# A nanobody against a grass SKP1 protein

A tyrosine stood out from one of the target's helices, a large aromatic side chain at a site rich in small alanines. The target was a SKP1 component POZ domain-containing protein from the grasses (Poaceae), possibly just one domain of it, and the binder was a 124-residue nanobody.

Target sequence: MAERSDTEADFVVLRCFDGEEFRVPSALARRSEVVTAGVGAGERVVPVPGAVAGRVLAAVIAYWANRDGAAAADAGRYDEEYVAGLSHDMRVDVINAAYHLNERSLLELFA

Starting nanobody: EVQLVESGGGVVQPGGSLRLSCAASGFEIFVYNMYWYRQAAGIERELIAAISVFGNIKYVDSVKGRFTISRDNSENTMYLQMNSLRAEDTGLYYCARSRRGGKLGVDPEDMGSWGQGTLVTVSS

Predicted starting complex, target first:
């Protein structure tokens, strides 16, 4: 948390189909090609495609934030810890969210 | 700056209830694993309850069925509902944040941040 940027101008809001919204630093959200395209088009609120529940998107954003904060030497260890914390159902849901967000790093994590 | 502020502690009779809050600032609670610990006089801090970034929940056996951990991401606040309180529940209750969100780790030496605690006293 201490590593988080305080720059407000660099945030995007991600809106899930269930109405839940997340204010995310744009630098973190650029892992998603879908979000990158929306931000590039000037959107401050980017709807998350598909039926991605807010709790699942929260897990994706947590990956972005924790992975971004990880030193390069620790990146593989964090990936293992993240995967180890997922239930089978949550793993399926995260993969589905990564697919709809075109978030290649998460898709590759489960390949 | 990362801050965790506990509240809701107080004096209650055996069998009573209290609801503790842990208000977080400087970070989003959904990014980290979040924890409640308790410290009674003369005893090391002990885990009470934990919730992971994925919603996986763990309780120590002595509080199962009596305590409920939850969080409200919109309020950036975690809660501990404590029912059927006993004298043994007396202590200073701390919330804590993991260094990284993922699989639950429960070693207090591995926590990234701690609150200052809220006192719960269960006595007649």
């Amino acid at each position: 948390m201490a590593e988080r940027s305080d720059t407000e101008a660099d945030f995007v809001v991600l809106r899930c189909f269930d109405g839940e919204e997340f204010r995310v630093p744009s630098a973190l959200a650029r892992r998603s090609e879908v979000v990158t395209a929306g931000v590039g088009a000037g959107e401050r609120v980017v709807p998350v495609p598909g039926a991605v529940a807010g709790r699942v998107l929260a897990a994706v954003i947590a990956y972005w934030a924790n992975r971004d904060g990880a030193a390069a030497a620790d990146a593989g260890r964090y990936d293992e810890e993240y995967v180890a914390g997922l239930s089978h159902d949550m793993r399926v849901d995260v993969i589905n969210a990564a697919y709809h967000l075109n978030e290649r790093s998460l898709l590759e994590l489960f390949a | 700056e990362v801050q965790l502020v506990e509240s809701g502690g107080g004096v209650v009779q055996p069998g009573g209830s209290l609801r503790l809050s842990c208000a977080a600032s400087g970070f989003e609670i959904f990014v980290y694993n979040m924890y409640w610990y308790r410290q009674a006089a003369g005893i090391e801090r002990e885990l009470i309850a934990a919730i992971s970034v994925f919603g996986n929940i763990k309780y120590v056996d002595s509080v199962k069925g009596r305590f409920t951990i939850s969080r409200d991401n919109s309020e950036n606040t975690m809660y501990l509902q404590m029912n059927s309180l006993r004298a043994e529940d007396t202590g200073l209750y701390y919330c804590a944040r993991s260094r990284r969100g993922g699989k639950l780790g429960v070693d207090p030496e591995d926590m990234g941040s701690w609150g200052q605690g809220t006192l719960v006293t269960v006595s007649s």

All structures and outcomes here were computed rather than measured, and real binding may differ. Residues are numbered sequentially along each chain, not by an antibody scheme.

That tyrosine, target Y82, lay against binder F54 in CDR2, while the neighbouring binder V53 touched target A62. From CDR1, binder F30 and V31 covered a patch running from target F22 to N66. From CDR3, binder R100 and G101 reached target Y78.

## Trial 1: F54V

The first swap put valine in place of binder F54, whose ring rested against target A59, Y82, G85, L86 and M90. The variant underperformed the start by a wide margin in silico. Valine lost target A59 and M90, and the pose shifted: binder R100 and G101 let go of target Y78, and R100 paired with target D68. The short side chain probably could not span the pocket.

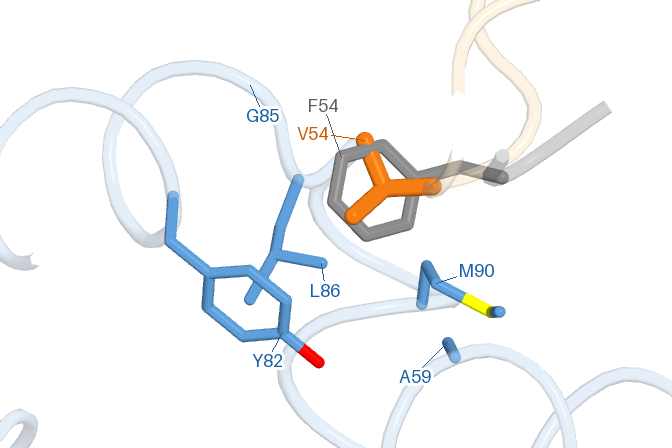
Binder F54V, with the old side chain in gray, the new one in orange, and target A59, Y82, G85, L86 and M90 in blue. The close-ups each come from a single predicted structure, whose polar contacts are dashed; the text follows the consensus of the predictions, so the two can differ.

## Trial 2: E28L

Binder E28 in CDR1, which had no stable partner on the target, became leucine. The modelled interaction got stronger, and this design became the running best. The leucine settled on target V24 and binder V31 gained target I61, although binder N56 lost a hydrogen bond to the backbone of target G85. A nonpolar side chain likely extended the hydrophobic patch in a way glutamate could not.

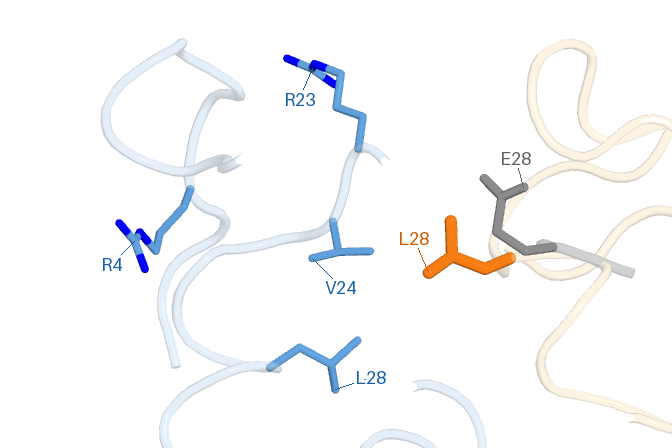
Binder E28L beside the target's R4, R23, V24 and L28.

## Trial 3: R100G

In the running best, binder R100 lay on target Y78 and formed a salt bridge with target E81. Swapping it for glycine made the nanobody much less likely to bind, by the model. Glycine only grazed target N66, and binder G101 lost its hydrogen bond to target Y78. Arginine apparently supplied both packing and charge, and may have steadied its neighbour.

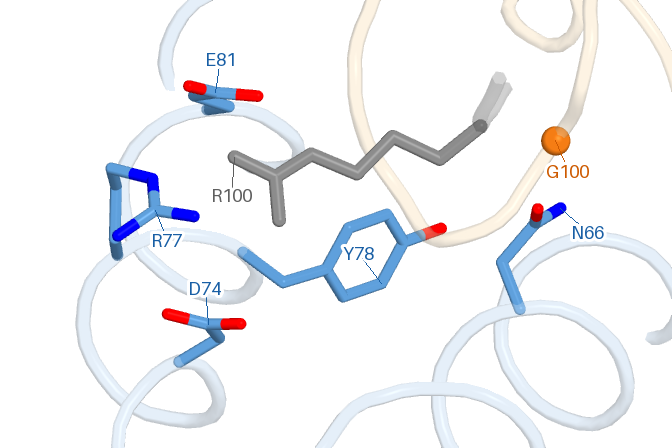
Binder R100G with target N66, D74, R77, Y78 and E81.

## Trial 4: V53I

Binder V53 in CDR2, in contact with target A62, was enlarged to isoleucine. The variant outperformed the running best in silico and replaced it, carrying E28L along. Isoleucine kept target A62 and also reached Y82. Its extra carbon probably filled a small gap while preserving valine's branched shape.

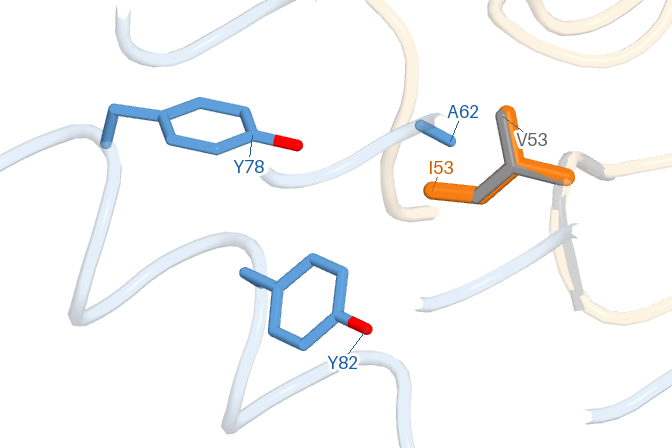
Binder V53I with target A62, Y78 and Y82.

## Trial 5: S98R

Arginine replaced binder S98, a CDR3 residue with no lasting target contact. The modelled interaction became far weaker. The arginine found no partner either, but other contacts changed. Binder R100 traded target E81 for N66, binder G101 lost its hydrogen bond to target N66, and binder F54 lost target M90. Bulk at the base of CDR3 may have distorted the loop.

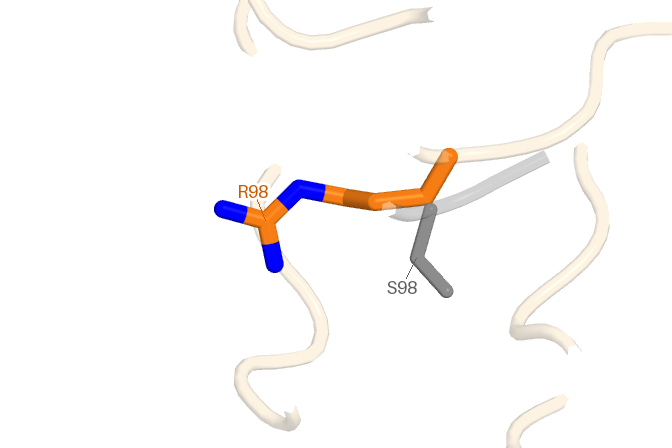
Binder S98R, with no target residue near enough to draw.

## Trial 6: R100G

Glycine was tried again at binder R100, which now formed salt bridges with both target D74 and E81 while lying on Y78. This design underperformed heavily in silico. Only a glancing contact with target N66 remained at that position, and binder G101 lost both backbone hydrogen bonds. A second consecutive glycine may have left the loop too flexible, besides removing its charged anchor.

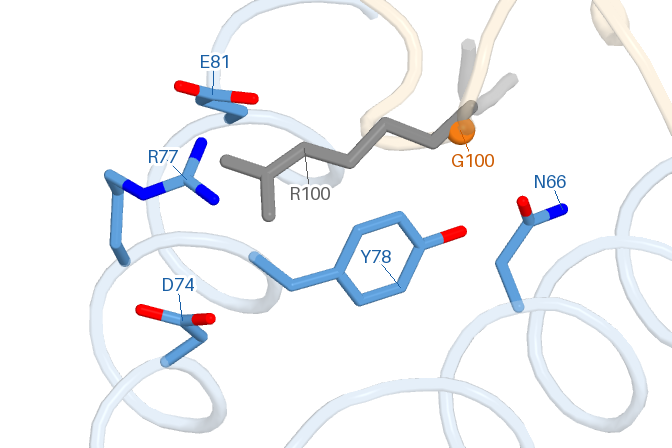
Binder R100G among target N66, D74, R77, Y78 and E81.

## Trial 7: F54V

Valine was also retried at binder F54, which occupied the same pocket and now had a backbone hydrogen bond to target R55. By the model, binding became far less likely. The nanobody could not be placed reliably, so no new contacts could be read. E28L and V53I evidently did not compensate for the missing ring.

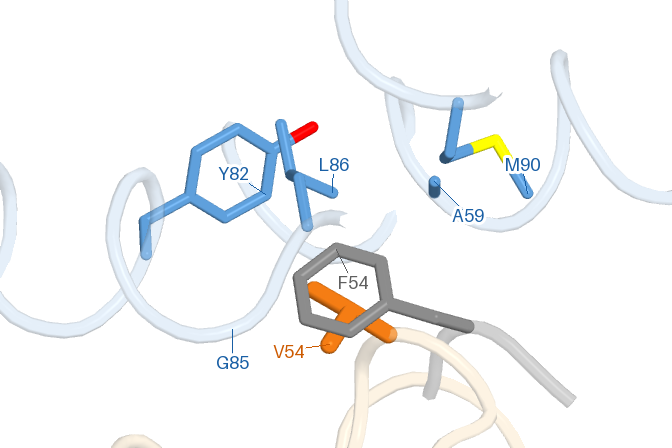
Binder F54V with target A59, Y82, G85, L86 and M90.

## Trial 8: V31A

Binder V31 in CDR1 touched target A62 and A65, and its backbone hydrogen-bonded to target N66. Trimming it to alanine greatly weakened the modelled interaction. The hydrogen bond and the A62 contact survived, but A65 was lost. Binder F54 also lost target R55 and M90, and binder G101 lost target Y78. Target alanines protrude very little, so the binder probably had to supply the bulk here.

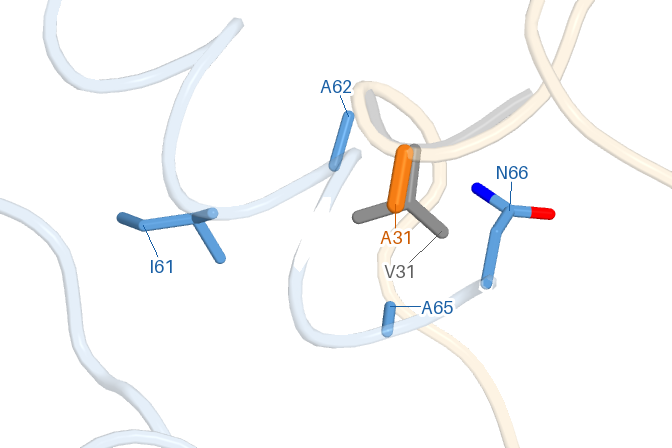
Binder V31A facing target I61, A62, A65 and N66.

## Trial 9: K103R

Binder K103 in CDR3, which only brushed target E81, became arginine. The variant was about level with the running best in silico and was not kept. Arginine brushed the same glutamate, suggesting that the two positive side chains were interchangeable at this edge of the site.

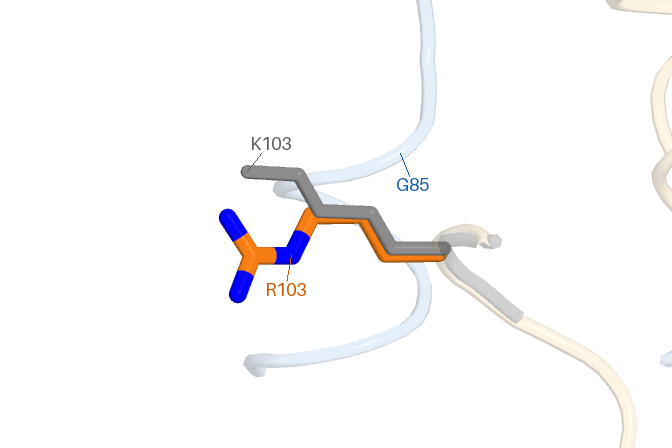
Binder K103R near target G85.

## Trial 10: F30M

Methionine replaced binder F30, the CDR1 ring seated on target F22, A58 and I61. The nanobody was much less likely to bind, by the model. Methionine touched the same three residues, while binder F54 lost its hydrogen bond to target R55 and binder N56 regained one to target G85. These contacts did not explain so large a drop. A rigid ring may have suited target F22 better than a flexible chain did.

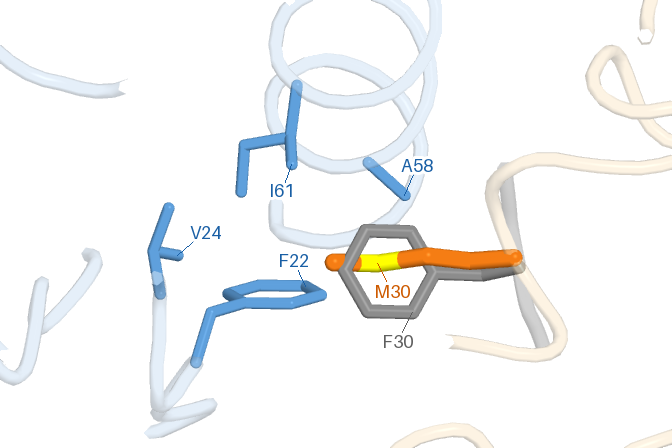
Binder F30M with target F22, V24, A58 and I61.

## Trial 11: R100K

Binder R100, engaged with target D74, Y78 and E81, was swapped for lysine, which has the same charge. The modelled interaction weakened sharply. Lysine held no stable contact, binder I53 lost target Y82, and binder F54 lost target R55 and M90. Taken with the glycine trials, this suggested a need for arginine's flat guanidinium group, which can lie on a ring and donate several hydrogen bonds.

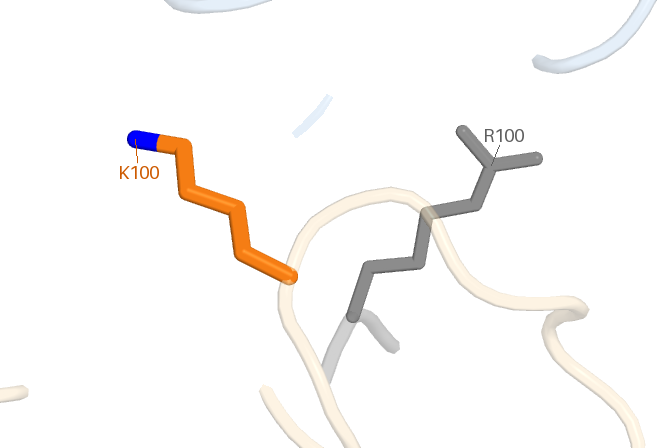
Binder R100K, with the old binder laid onto the new pose and no target residue near enough to draw.

## Trial 12: F54P

Proline replaced binder F54, whose ring lay between target A59, Y82, G85, L86 and M90 and whose backbone bonded to target R55. The design fell far short of the running best in silico. No trustworthy placement emerged. Proline lacks both the aromatic ring and a backbone NH, and it restricts loop geometry, any of which could have contributed.

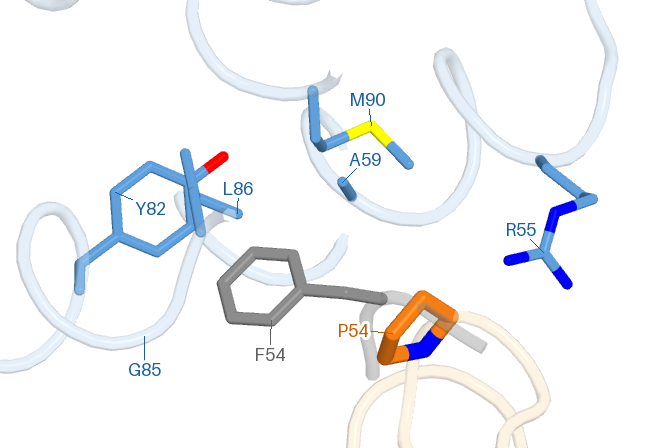
Binder F54P with target R55, A59, Y82, G85, L86 and M90.

## Trial 13: Y32L

Binder Y32 in CDR1, in marginal contact with target N66, became leucine. The nanobody was more likely to bind, by the model, and Y32L joined E28L and V53I in the running best. Leucine touched target N66 just as lightly, so the contacts offered no explanation. The smaller residue may have helped the binder's own loops fit together.

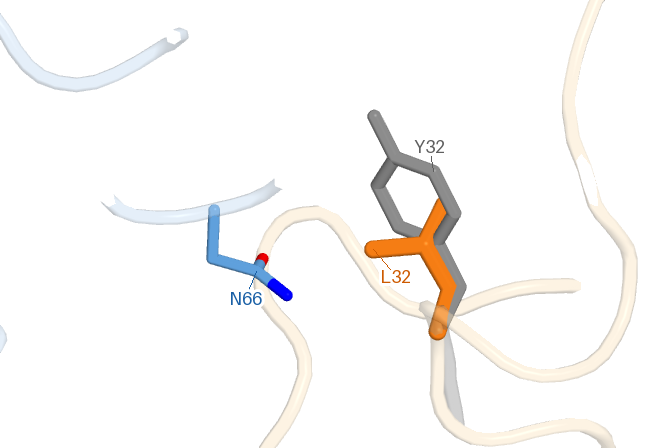
Binder Y32L beside target N66.

## Trial 14: G101N

Binder G101 in CDR3 hydrogen-bonded through its backbone to target N66 and Y78. With asparagine there, the modelled interaction got much weaker. The new residue leaned on target N66, but both hydrogen bonds disappeared. Glycine probably allowed a close approach or a backbone shape that a side chain prevented.

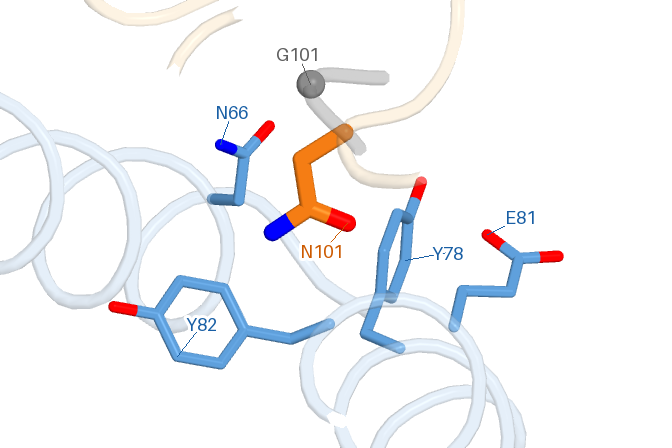
Binder G101N with target N66, Y78, E81 and Y82.

## Trial 15: F54L

Leucine took the place of binder F54, which still contacted target A59, Y82, G85, L86 and M90. The variant underperformed badly in silico. Like valine in the first trial, leucine missed target A59 and M90, and a regained hydrogen bond from binder N56 to target G85 did not compensate. Hydrophobic character seemed insufficient without the ring's reach.

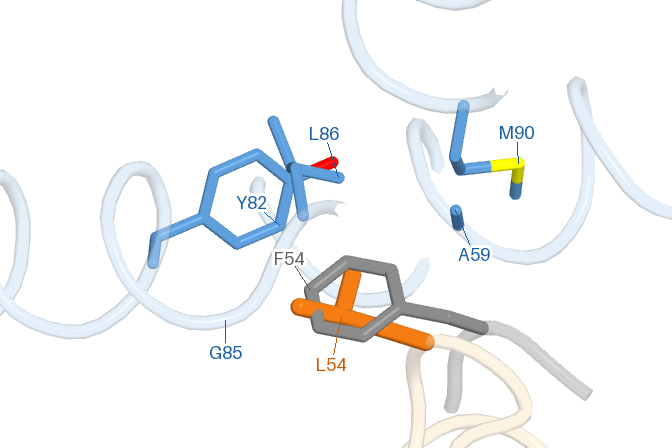
Binder F54L among target A59, Y82, G85, L86 and M90.

## Trial 16: F54M

Binder F54, in that same pocket, was next swapped for the long, flexible methionine. The model made binding far less likely. Methionine reached target Y82, L86 and M90 but missed A59 and G85. Every replacement that could be placed had lost target A59, suggesting that only the broad ring covered the whole pocket.

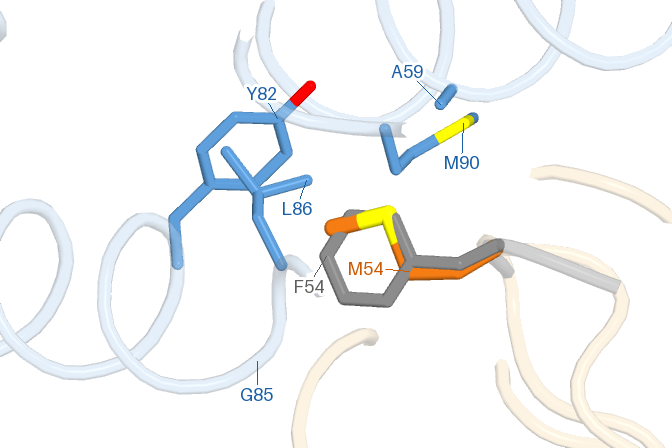
Binder F54M with target A59, Y82, G85, L86 and M90.

## Trial 17: I53V

Binder I53, touching target A62 and Y82, was returned to valine. The modelled interaction got weaker, so isoleucine stayed. Valine kept target A62 and lost Y82, mirroring trial 4 and supporting the inference that reaching this tyrosine was what isoleucine added.

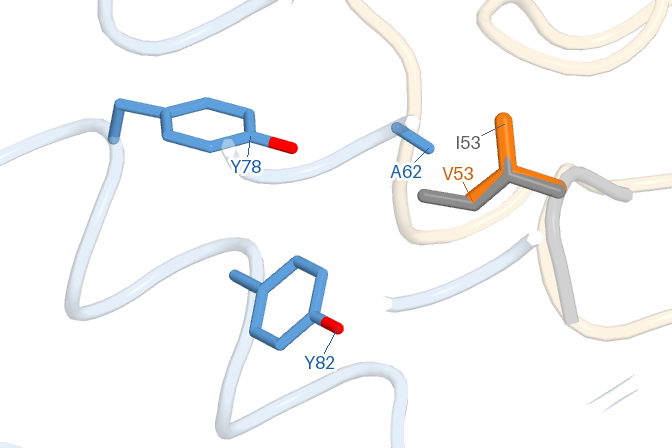
Binder I53V beside target A62, Y78 and Y82.

## Trial 18: G101L

Leucine replaced binder G101, the backbone partner of target N66 and Y78. This design greatly underperformed the running best in silico. Leucine pressed against target N66, Y78 and Y82, but both hydrogen bonds were gone, and binder V31 lost target I61. The added packing apparently could not substitute for a closely fitted backbone.

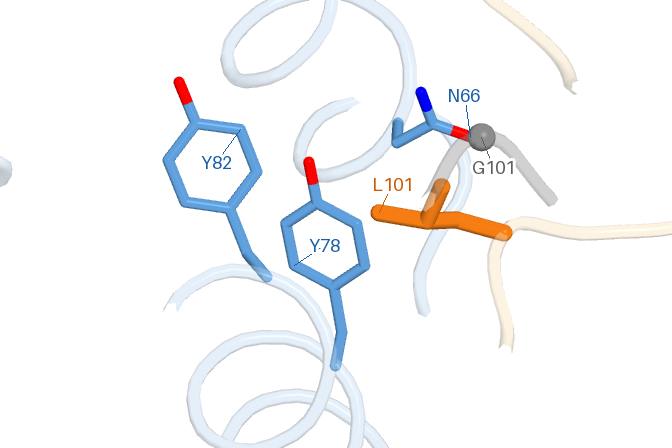
Binder G101L with target N66, Y78 and Y82.

## Trial 19: G101D

Binder G101, with its hydrogen bonds to target N66 and Y78, was swapped for aspartate. The nanobody became much less likely to bind, by the model. Aspartate made no lasting contact, and binder F54 lost target M90. Repulsion from target E81 was possible, but neutral asparagine and leucine had also fared poorly, so the loss of glycine was the likelier common cause.

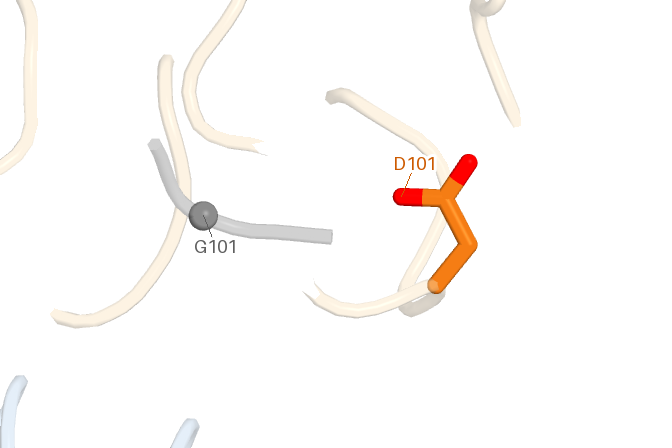
Binder G101D, with the old binder laid onto the new pose and no target residue close enough to show.

## The final design and what the target wants

The overall best was the design from trial 13, carrying E28L, V53I and Y32L. It far outperformed the starting nanobody in silico, and its interface was predicted with confidence.

Final nanobody: EVQLVESGGGVVQPGGSLRLSCAASGFLIFVLNMYWYRQAAGIERELIAAISIFGNIKYVDSVKGRFTISRDNSENTMYLQMNSLRAEDTGLYYCARSRRGGKLGVDPEDMGSWGQGTLVTVSS

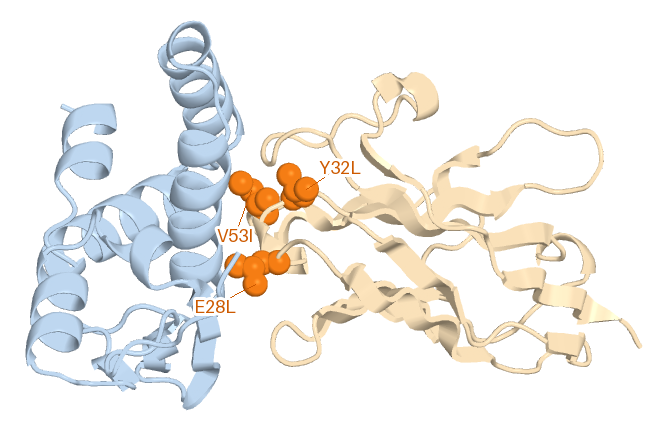
The final complex, with the target in pale blue, the binder in pale orange, and side chains that differ from the start as orange spheres.

The predictions favored two aromatic anchors on the binder: F54 in the pocket of target A59, Y82, G85, L86 and M90, and F30 against target F22, A58 and I61. Around these they favored aliphatic side chains large enough to reach their partners, with binder L28 on target V24, binder V31 on target I61, A62 and A65, and binder I53 between target A62 and Y82. Leucine was also preferred to tyrosine at binder position 32, for reasons that remained unclear. Binder N73 in the framework touched target F22 but was never varied.

In CDR3, the predictions favored arginine at binder position 100, lying on target Y78 and pairing with E81 despite the nearby positive charge of target R77. Next to it they favored glycine at position 101, with its backbone bonded to target N66 and Y78. Binder position 103 accepted lysine or arginine about equally.

By the model, the swaps to avoid were non-aromatic replacements for either anchor, smaller residues at binder positions 31 and 53, lysine or glycine at 100, an added side chain at 101, and arginine at 98.